# A Nanobody Against a Lipocalin-like Protein

The target is a lipocalin-like domain-containing protein from Gammaproteobacteria. The site lies mostly on its β-strands, where small hydrophobic side chains mix with serine, threonine and acidic residues.

Target sequence: MRNKILSLLIAAFATFSVSAQSPVDGVWNFSMSSPMGAVSAIVTMKTDAGVLTGEFDLGGGRTWIIENGTVDGNTIGFDINRDGSSMTYVMSAEVSGDSIDGVAAAMGTTADWSMERGN

Starting nanobody, 118 residues: QWQLVESGGGLVQAGGSLRLSCTASGFTVSKAVMGWYRQTAGNEREWVAFILIGDNTVYADSVKGRFTISRDNAKNTVYLQMNSLKPEDTAVYYCAAGRIRNAGKFHWGQGTPVTVSS

Computed backbone of the complex, before any changes:
Amino acid sequence: MRNKILSLLIAAFATFSVSAQSPVDGVWNFSMSSPMGAVSAIVTMKTDAGVLTGEFDLGGGRTWIIENGTVDGNTIGFDINRDGSSMTYVMSAEVSGDSIDGVAAAMGTTADWSMERGN
Amino acid sequence: QWQLVESGGGLVQAGGSLRLSCTASGFTVSKAVMGWYRQTAGNEREWVAFILIGDNTVYADSVKGRFTISRDNAKNTVYLQMNSLKPEDTAVYYCAAGRIRNAGKFHWGQGTPVTVSS
């Protein structure tokens, strides 16, 4: 199902209410802690017909692009290739309102991450 | 408490197939990271596969194309379909489950032994 909202962002003007907005569309504050260090980012996500796209802005000109992203209800999945590395992090999570709780997996290890809506 | 019970191990000839099952109690498999590890005597457990929330899967290079992890939410069960088995796949196979917000601290099943004969 297409997002009806993308063009309107917008919604601050009480002309209508759009009930089809994806639960993940928008800007999020990402955090992940692991034995190798902490990662923070501003994440922008957009969905169209169940396909999730977006990017992680880590600051300093560094970005990670969301690849192979999907949304099914409140469940999301996607891949991240970090800093041009050939290593792929496989990400999955559940959305609950203004929070996302997720896990990242690579090479037999996992790490928790979370996002909080940025507005 | 979280409990995991593996089954389906046994003796099989090289080139054969087995399907392992891991039935969970105390939690819902669709809300956890589920995985399979294997261990030979004297060695650390070796990761085989994960199935993540939302059914994304990740495999060790040594099993890609031969093994498939899957989930049956109605039975609260995770499977490992093992095809084209090799003697090197001989091990005790363990089901593992991890909670969100406690990654890396797995709950383990008892293990199910698999022997692949030449």

Numbering is sequential along each chain and follows no antibody scheme. At the start, the binder's CDR2 loop covers target Val90 and Ser92, CDR1 reaches Glu94 and Val103, and CDR3 runs along Thr110 to Asp112. The framework meets the target loop at Met107 and Gly108. All structures and outcomes here are computed, and none has been confirmed by experiment.

## The three binding loops

The first swap is Leu52→Tyr in CDR2, and in the predictions it seems to hurt binding badly. Leucine rests against target Val90, Ser92 and Ala105, whereas the tyrosine variant cannot be placed reliably on the target. The ring may be too large for the space, though there is no dependable structure to check.

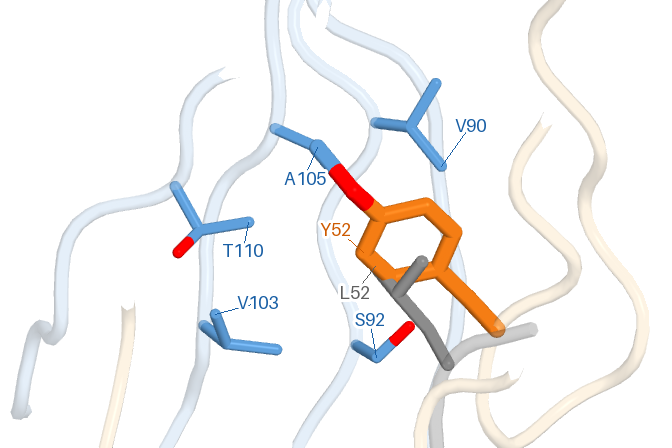
Leu52→Tyr, with the old side chain in gray, the new one in orange, and target residues including Val90, Ser92 and Ala105 in blue. Dashes in these pictures mark polar contacts in a single prediction; some don't hold up in repeat predictions, and the text doesn't count them.

If Arg101→Lys goes ahead in CDR3, the variant is expected to roughly match the current lead, still the starting design. Both residues form a salt bridge with target Asp101 and a backbone hydrogen bond to target Asp112, as suits an exchange of like charges. Binder Asn56 and Ala103 each lose a hydrogen bond, and the swap is not kept.

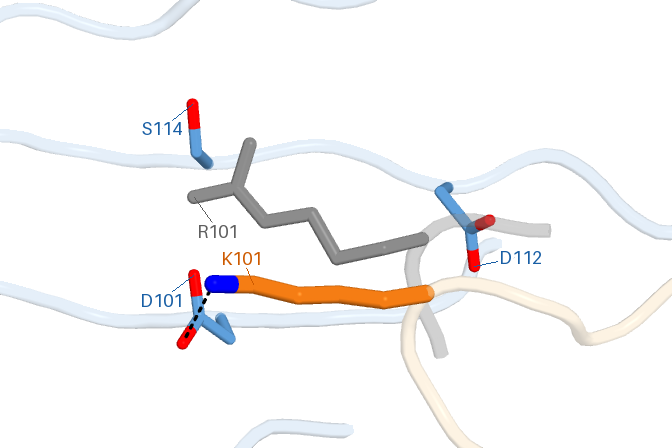
Arg101→Lys beside target Asp101, Asp112 and Ser114.

In the modelled complex, the CDR1 variant Val33→Asn binds less favorably than the current lead. Either side chain lies against target Val103. The likely cost is chemical, since a polar amide gives up water there and finds no hydrogen-bond partner in a valine side chain.

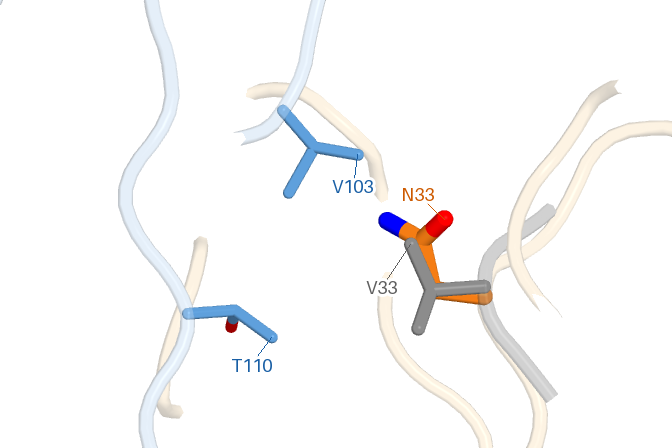
Val33→Asn near target Val103 and Thr110.

Gly104→Asn, in CDR3, seems to help predicted binding, and this variant becomes the current lead. Glycine and asparagine both only graze target Thr110, so the contacts do not explain the gain.

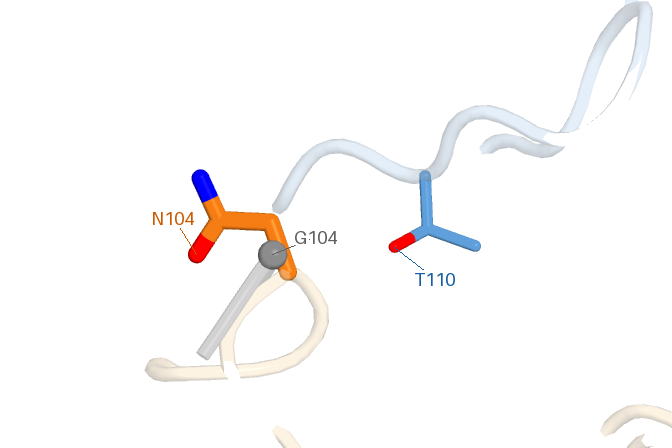
Gly104→Asn next to target Thr110.

## CDR3 and the target's aspartates

If Asn102→Asp goes ahead, the current lead is expected to remain the better binder. The backbone hydrogen bond to target Asp112 survives, but the nanobody shifts. Binder Lys31 loses its salt bridge with target Glu94, and binder Phe50 and Leu52 lose some packing, while Ile53 and Asn56 find new contacts. Repulsion between the added carboxylate and target Asp112 may contribute, at least in this version of the loop.

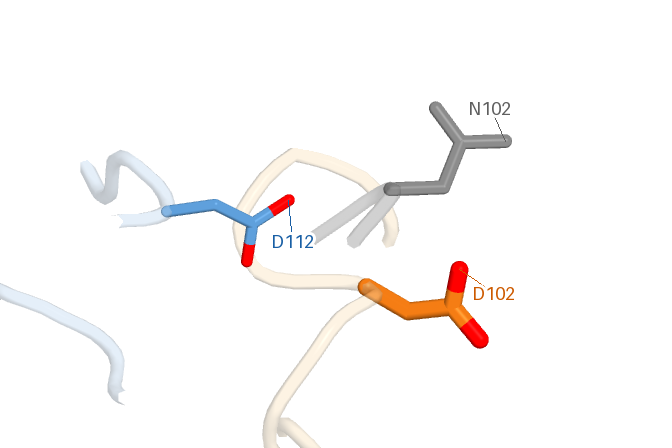
Asn102→Asp beside target Asp112.

In the computed complex, the Arg101→Gly variant binds more favorably than the current lead and replaces it. The salt bridge with target Asp101 disappears, the backbone bond to target Asp112 remains, and binder Leu52 gains contact with target Met91. The salt bridge appears dispensable, and a small, flexible residue may let the loop settle better than arginine or lysine does.

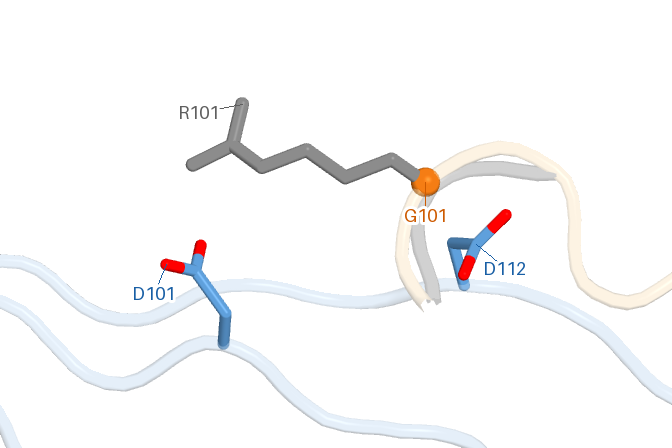
Arg101→Gly with target Asp101 and Asp112.

Gly101→Tyr, at the same position, is predicted to hurt binding severely. Glycine bonds through its backbone to target Asp112, but with tyrosine no trustworthy arrangement of the complex emerges. A rigid ring may not fit where glycine, or a pliable arginine or lysine, can. Gly101 stays.

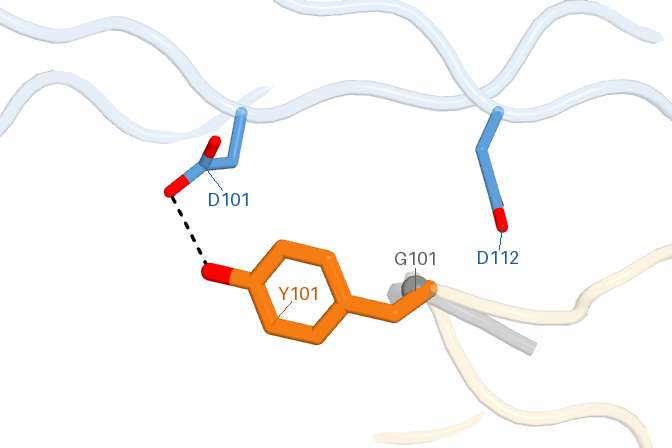
Gly101→Tyr with target Asp101 and Asp112.

## The hydrophobic patch and its acidic border

If Phe50→Leu goes ahead in CDR2, the current lead is expected to be about equalled as a binder. Phenylalanine spans target Ala105, Gly108 and Thr110, while leucine reaches only Gly108. A smaller hydrophobic group apparently suffices, but it brings no advantage and Phe50 is retained.

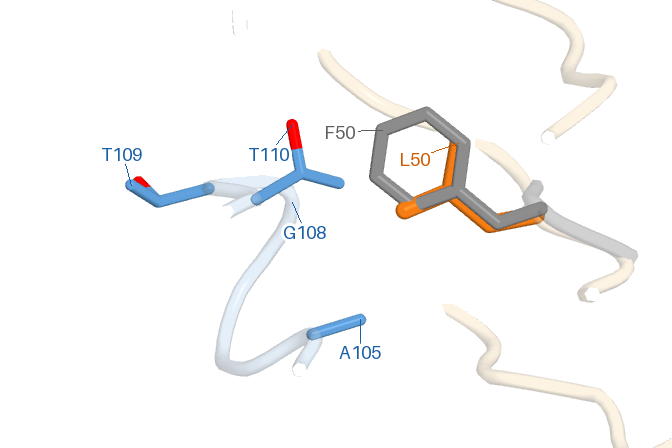
Phe50→Leu near target Ala105, Gly108 and Thr110.

Modelled with the target, the Leu52→Val variant binds less favorably than the current lead. Leucine touches target Val90, Met91, Ser92 and Ala105, and the shorter valine keeps only Val90 and Ser92. Binder Asn56 trades its hydrogen bond to the target's Met91 backbone for one to Asp79, and binder Phe106 gains contact with target Thr110. Valine probably leaves the patch underfilled.

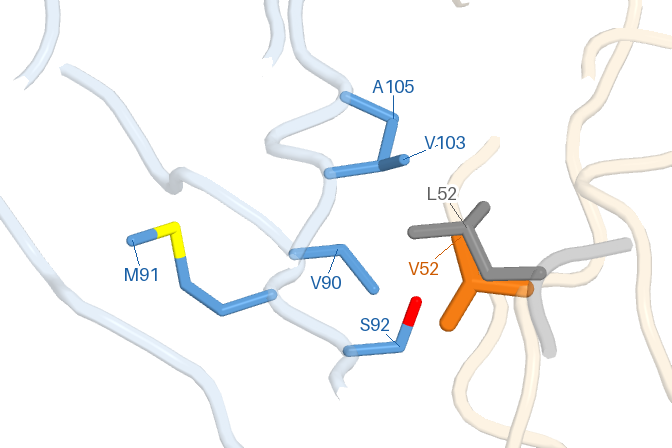
Leu52→Val among target Val90, Met91, Ser92 and Ala105.

Back in CDR3, Asn102→Arg seems to do great harm to predicted binding and is set aside. The backbone bond to target Asp112 persists, and arginine forms no salt bridge despite the nearby acid. Binder Asn56 loses its bond to the backbone of target Met91, but that alone hardly explains so large a drop.

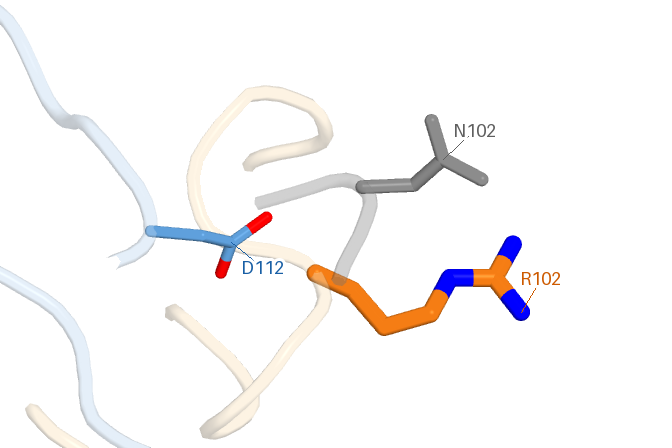
Asn102→Arg beside target Asp112.

With Leu52→Asn in CDR2, the current lead is predicted to stay the better binder. Asparagine keeps contact with target Val90 and hydrogen-bonds to the Met91 backbone, a bond that binder Asn56 loses. Leucine's packing against target Met91, Ser92 and Ala105 is gone, and binder Val33 and Phe50 also lose contacts, though Ile53 and Asn56 gain others. Similar size is apparently not enough without a nonpolar surface.

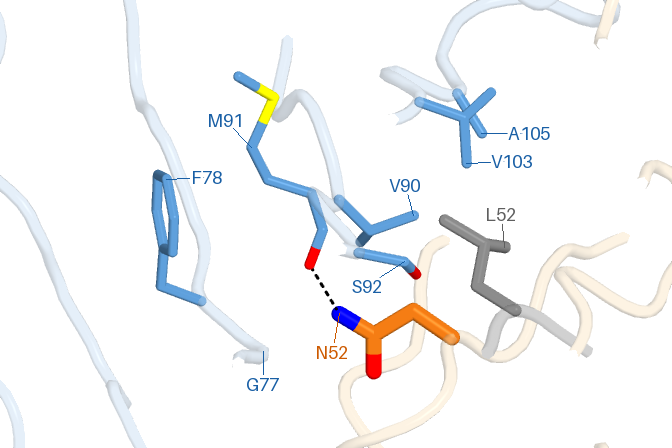
Leu52→Asn among target Val90, Met91, Ser92 and Ala105.

## In and around the loop tips

In the modelled complex, the CDR2 variant Gly54→Ala binds more favorably than the current lead and is carried forward. Glycine lightly brushes target Thr75 and Ser92, and alanine extends that faint contact to Thr70, Ile76 and Gly77. The methyl group may fill a small gap or steady the loop.

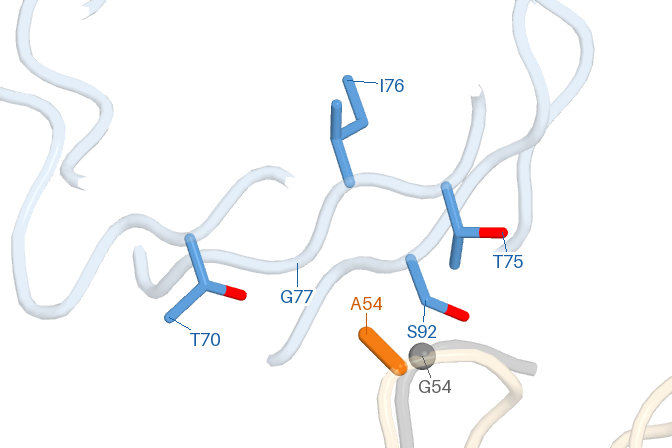
Gly54→Ala near target Thr70, Thr75, Ile76, Gly77 and Ser92.

Asn102→Asp, tried again on a lead that now carries Gly101 and Ala54, seems not to matter for predicted binding and is not adopted. Both residues make the backbone bond to target Asp112. Because the same swap is harmful in the earlier setting, its cost appears to depend on the rest of the binder, although neither intervening swap can be singled out.

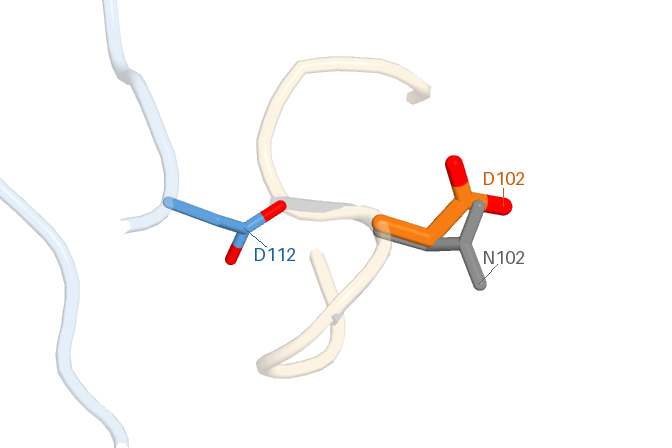
Asn102→Asp shown with target Asp112.

If Met34→Leu goes ahead in CDR1, the variant is expected to bind about as well as the current lead. Neither residue has a lasting contact with the target, which fits a neutral exchange of hydrophobic side chains. Met34 stays.

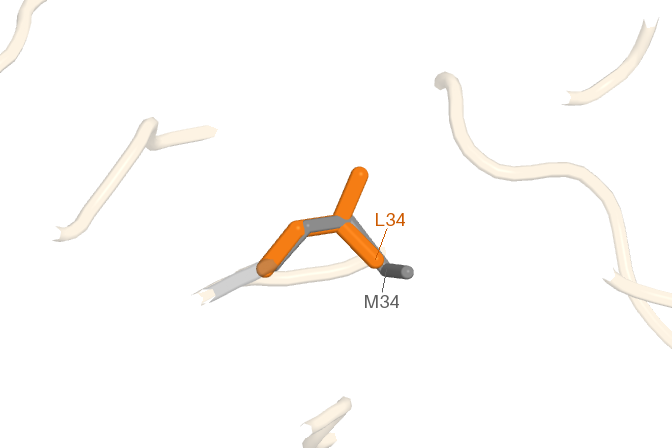
Met34→Leu, with no target residue close enough to be drawn.

In the computed complex, the CDR2 variant Asn56→Trp binds far less favorably than the current lead. Asparagine lies against target Val90 and hydrogen-bonds to the Met91 backbone. Tryptophan gives up that bond and spreads over target Gly77, Phe78 and Val90, while binder Phe50, Leu52 and Ile100 lose contact with target Ala105, Met91 and Val103, respectively. The bulky ring seems to gain its contacts at the expense of the wider fit.

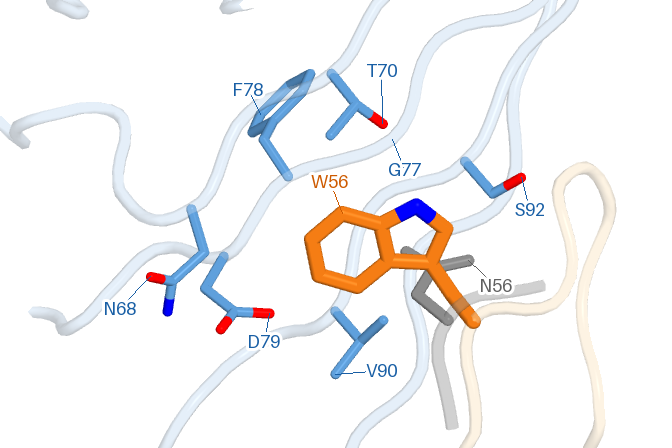
Asn56→Trp near target Gly77, Phe78 and Val90.

The neighboring swap Asp55→Gly appears to make no real difference to predicted binding and is not kept. Neither residue engages the target consistently, so the lost carboxylate probably contributes little to recognition.

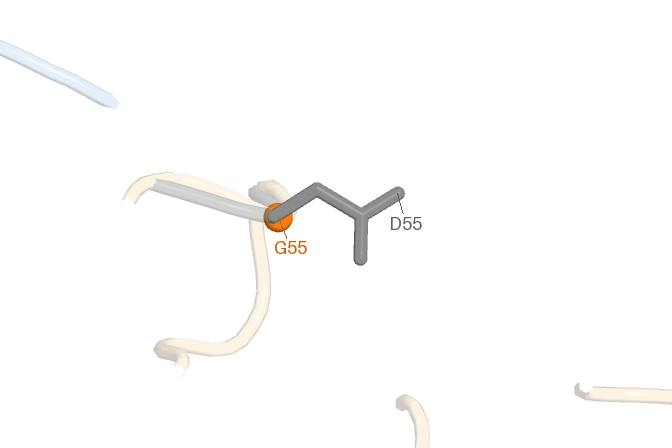
Asp55→Gly, with no target residue near enough to appear.

## Around target Gly108 and Thr110

If Phe50→Tyr goes ahead in CDR2, the current lead is expected to be roughly matched. The ring still covers target Ala105, Gly108 and Thr110, and tyrosine adds a hydrogen bond to the Gly108 backbone. Binder Tyr37 loses its own bond to that backbone, so the changes plausibly cancel. Phe50 remains.

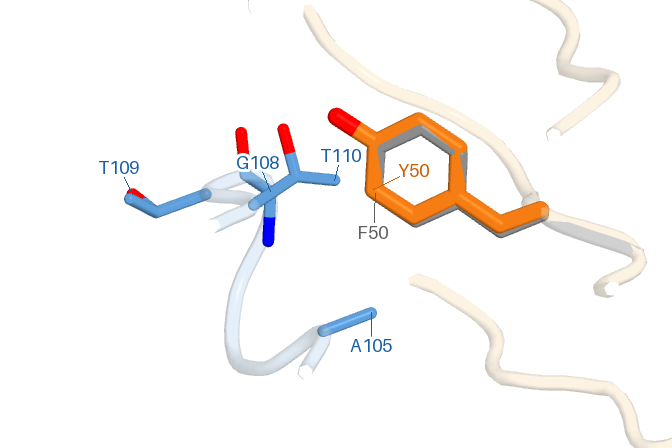
Phe50→Tyr near target Ala105, Gly108 and Thr110.

Modelled with the target, the CDR3 variant Phe106→Arg binds about as favorably as the current lead. Where phenylalanine only skims target Thr110, arginine hydrogen-bonds to it, and binder Asn104 now does too. Meanwhile, binder Tyr37 and Ala103 lose their bonds to target Gly108 and Thr110, respectively. The polar network seems rearranged without net benefit, and the lead is unchanged.

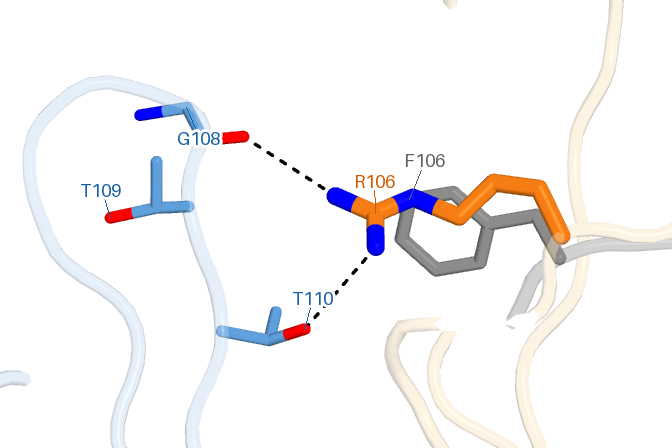
Phe106→Arg beside target Gly108, Thr109 and Thr110.

Asn104→Asp, also in CDR3, seems not to matter for predicted binding, so Asn104 stays. Both residues make only glancing contact with target Thr110, suggesting that an added negative charge has little to act on here.

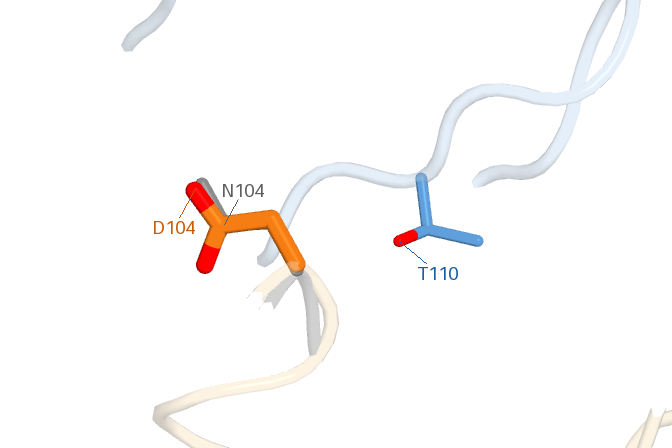
Asn104→Asp next to target Thr110.

## The whole interface

The best design combines Gly54→Ala, Arg101→Gly and Gly104→Asn. It is predicted to bind far better than the starting nanobody, and its interface is modelled with confidence.

Final sequence: QWQLVESGGGLVQAGGSLRLSCTASGFTVSKAVMGWYRQTAGNEREWVAFILIADNTVYADSVKGRFTISRDNAKNTVYLQMNSLKPEDTAVYYCAAGRIGNANKFHWGQGTPVTVSS

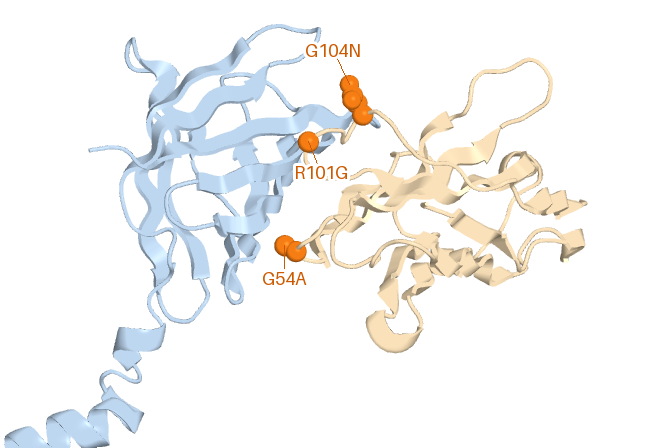
The final complex, with the target in pale blue, the binder in pale orange, and side chains that differ from the start as orange spheres.

The predictions favor well-fitted nonpolar side chains over the target's strands. Binder position 52 does best with leucine against target Val90, Met91, Ser92 and Ala105, since shorter, polar and aromatic replacements all fare worse. Binder Val33 suits target Val103 better than asparagine does. Position 50 is more tolerant, accepting phenylalanine, tyrosine or leucine. Nearby in CDR2, alanine is favored over glycine at 54, and a compact, hydrogen-bonding asparagine over tryptophan at 56.

CDR3 holds the target largely through its backbone, with binder residues 101 to 103 bonding to target Asp112 and binder Ala103 also bonding to target Thr110. The predictions favor glycine at 101, asparagine at 102 (with aspartate tolerated only in the later setting), and asparagine or aspartate at 104. Binder Lys31 pairs with target Glu94, and binder Tyr37, Trp47, Ile53, Val58 and Ile100 complete the modelled interface, though no swap tests them.

The largest predicted losses come from bulky replacements: tyrosine at binder position 52 or 101, tryptophan at 56 and arginine at 102. Positive charge near the target's aspartates earns no predicted reward, and neither do new hydrogen bonds that come at the cost of existing ones.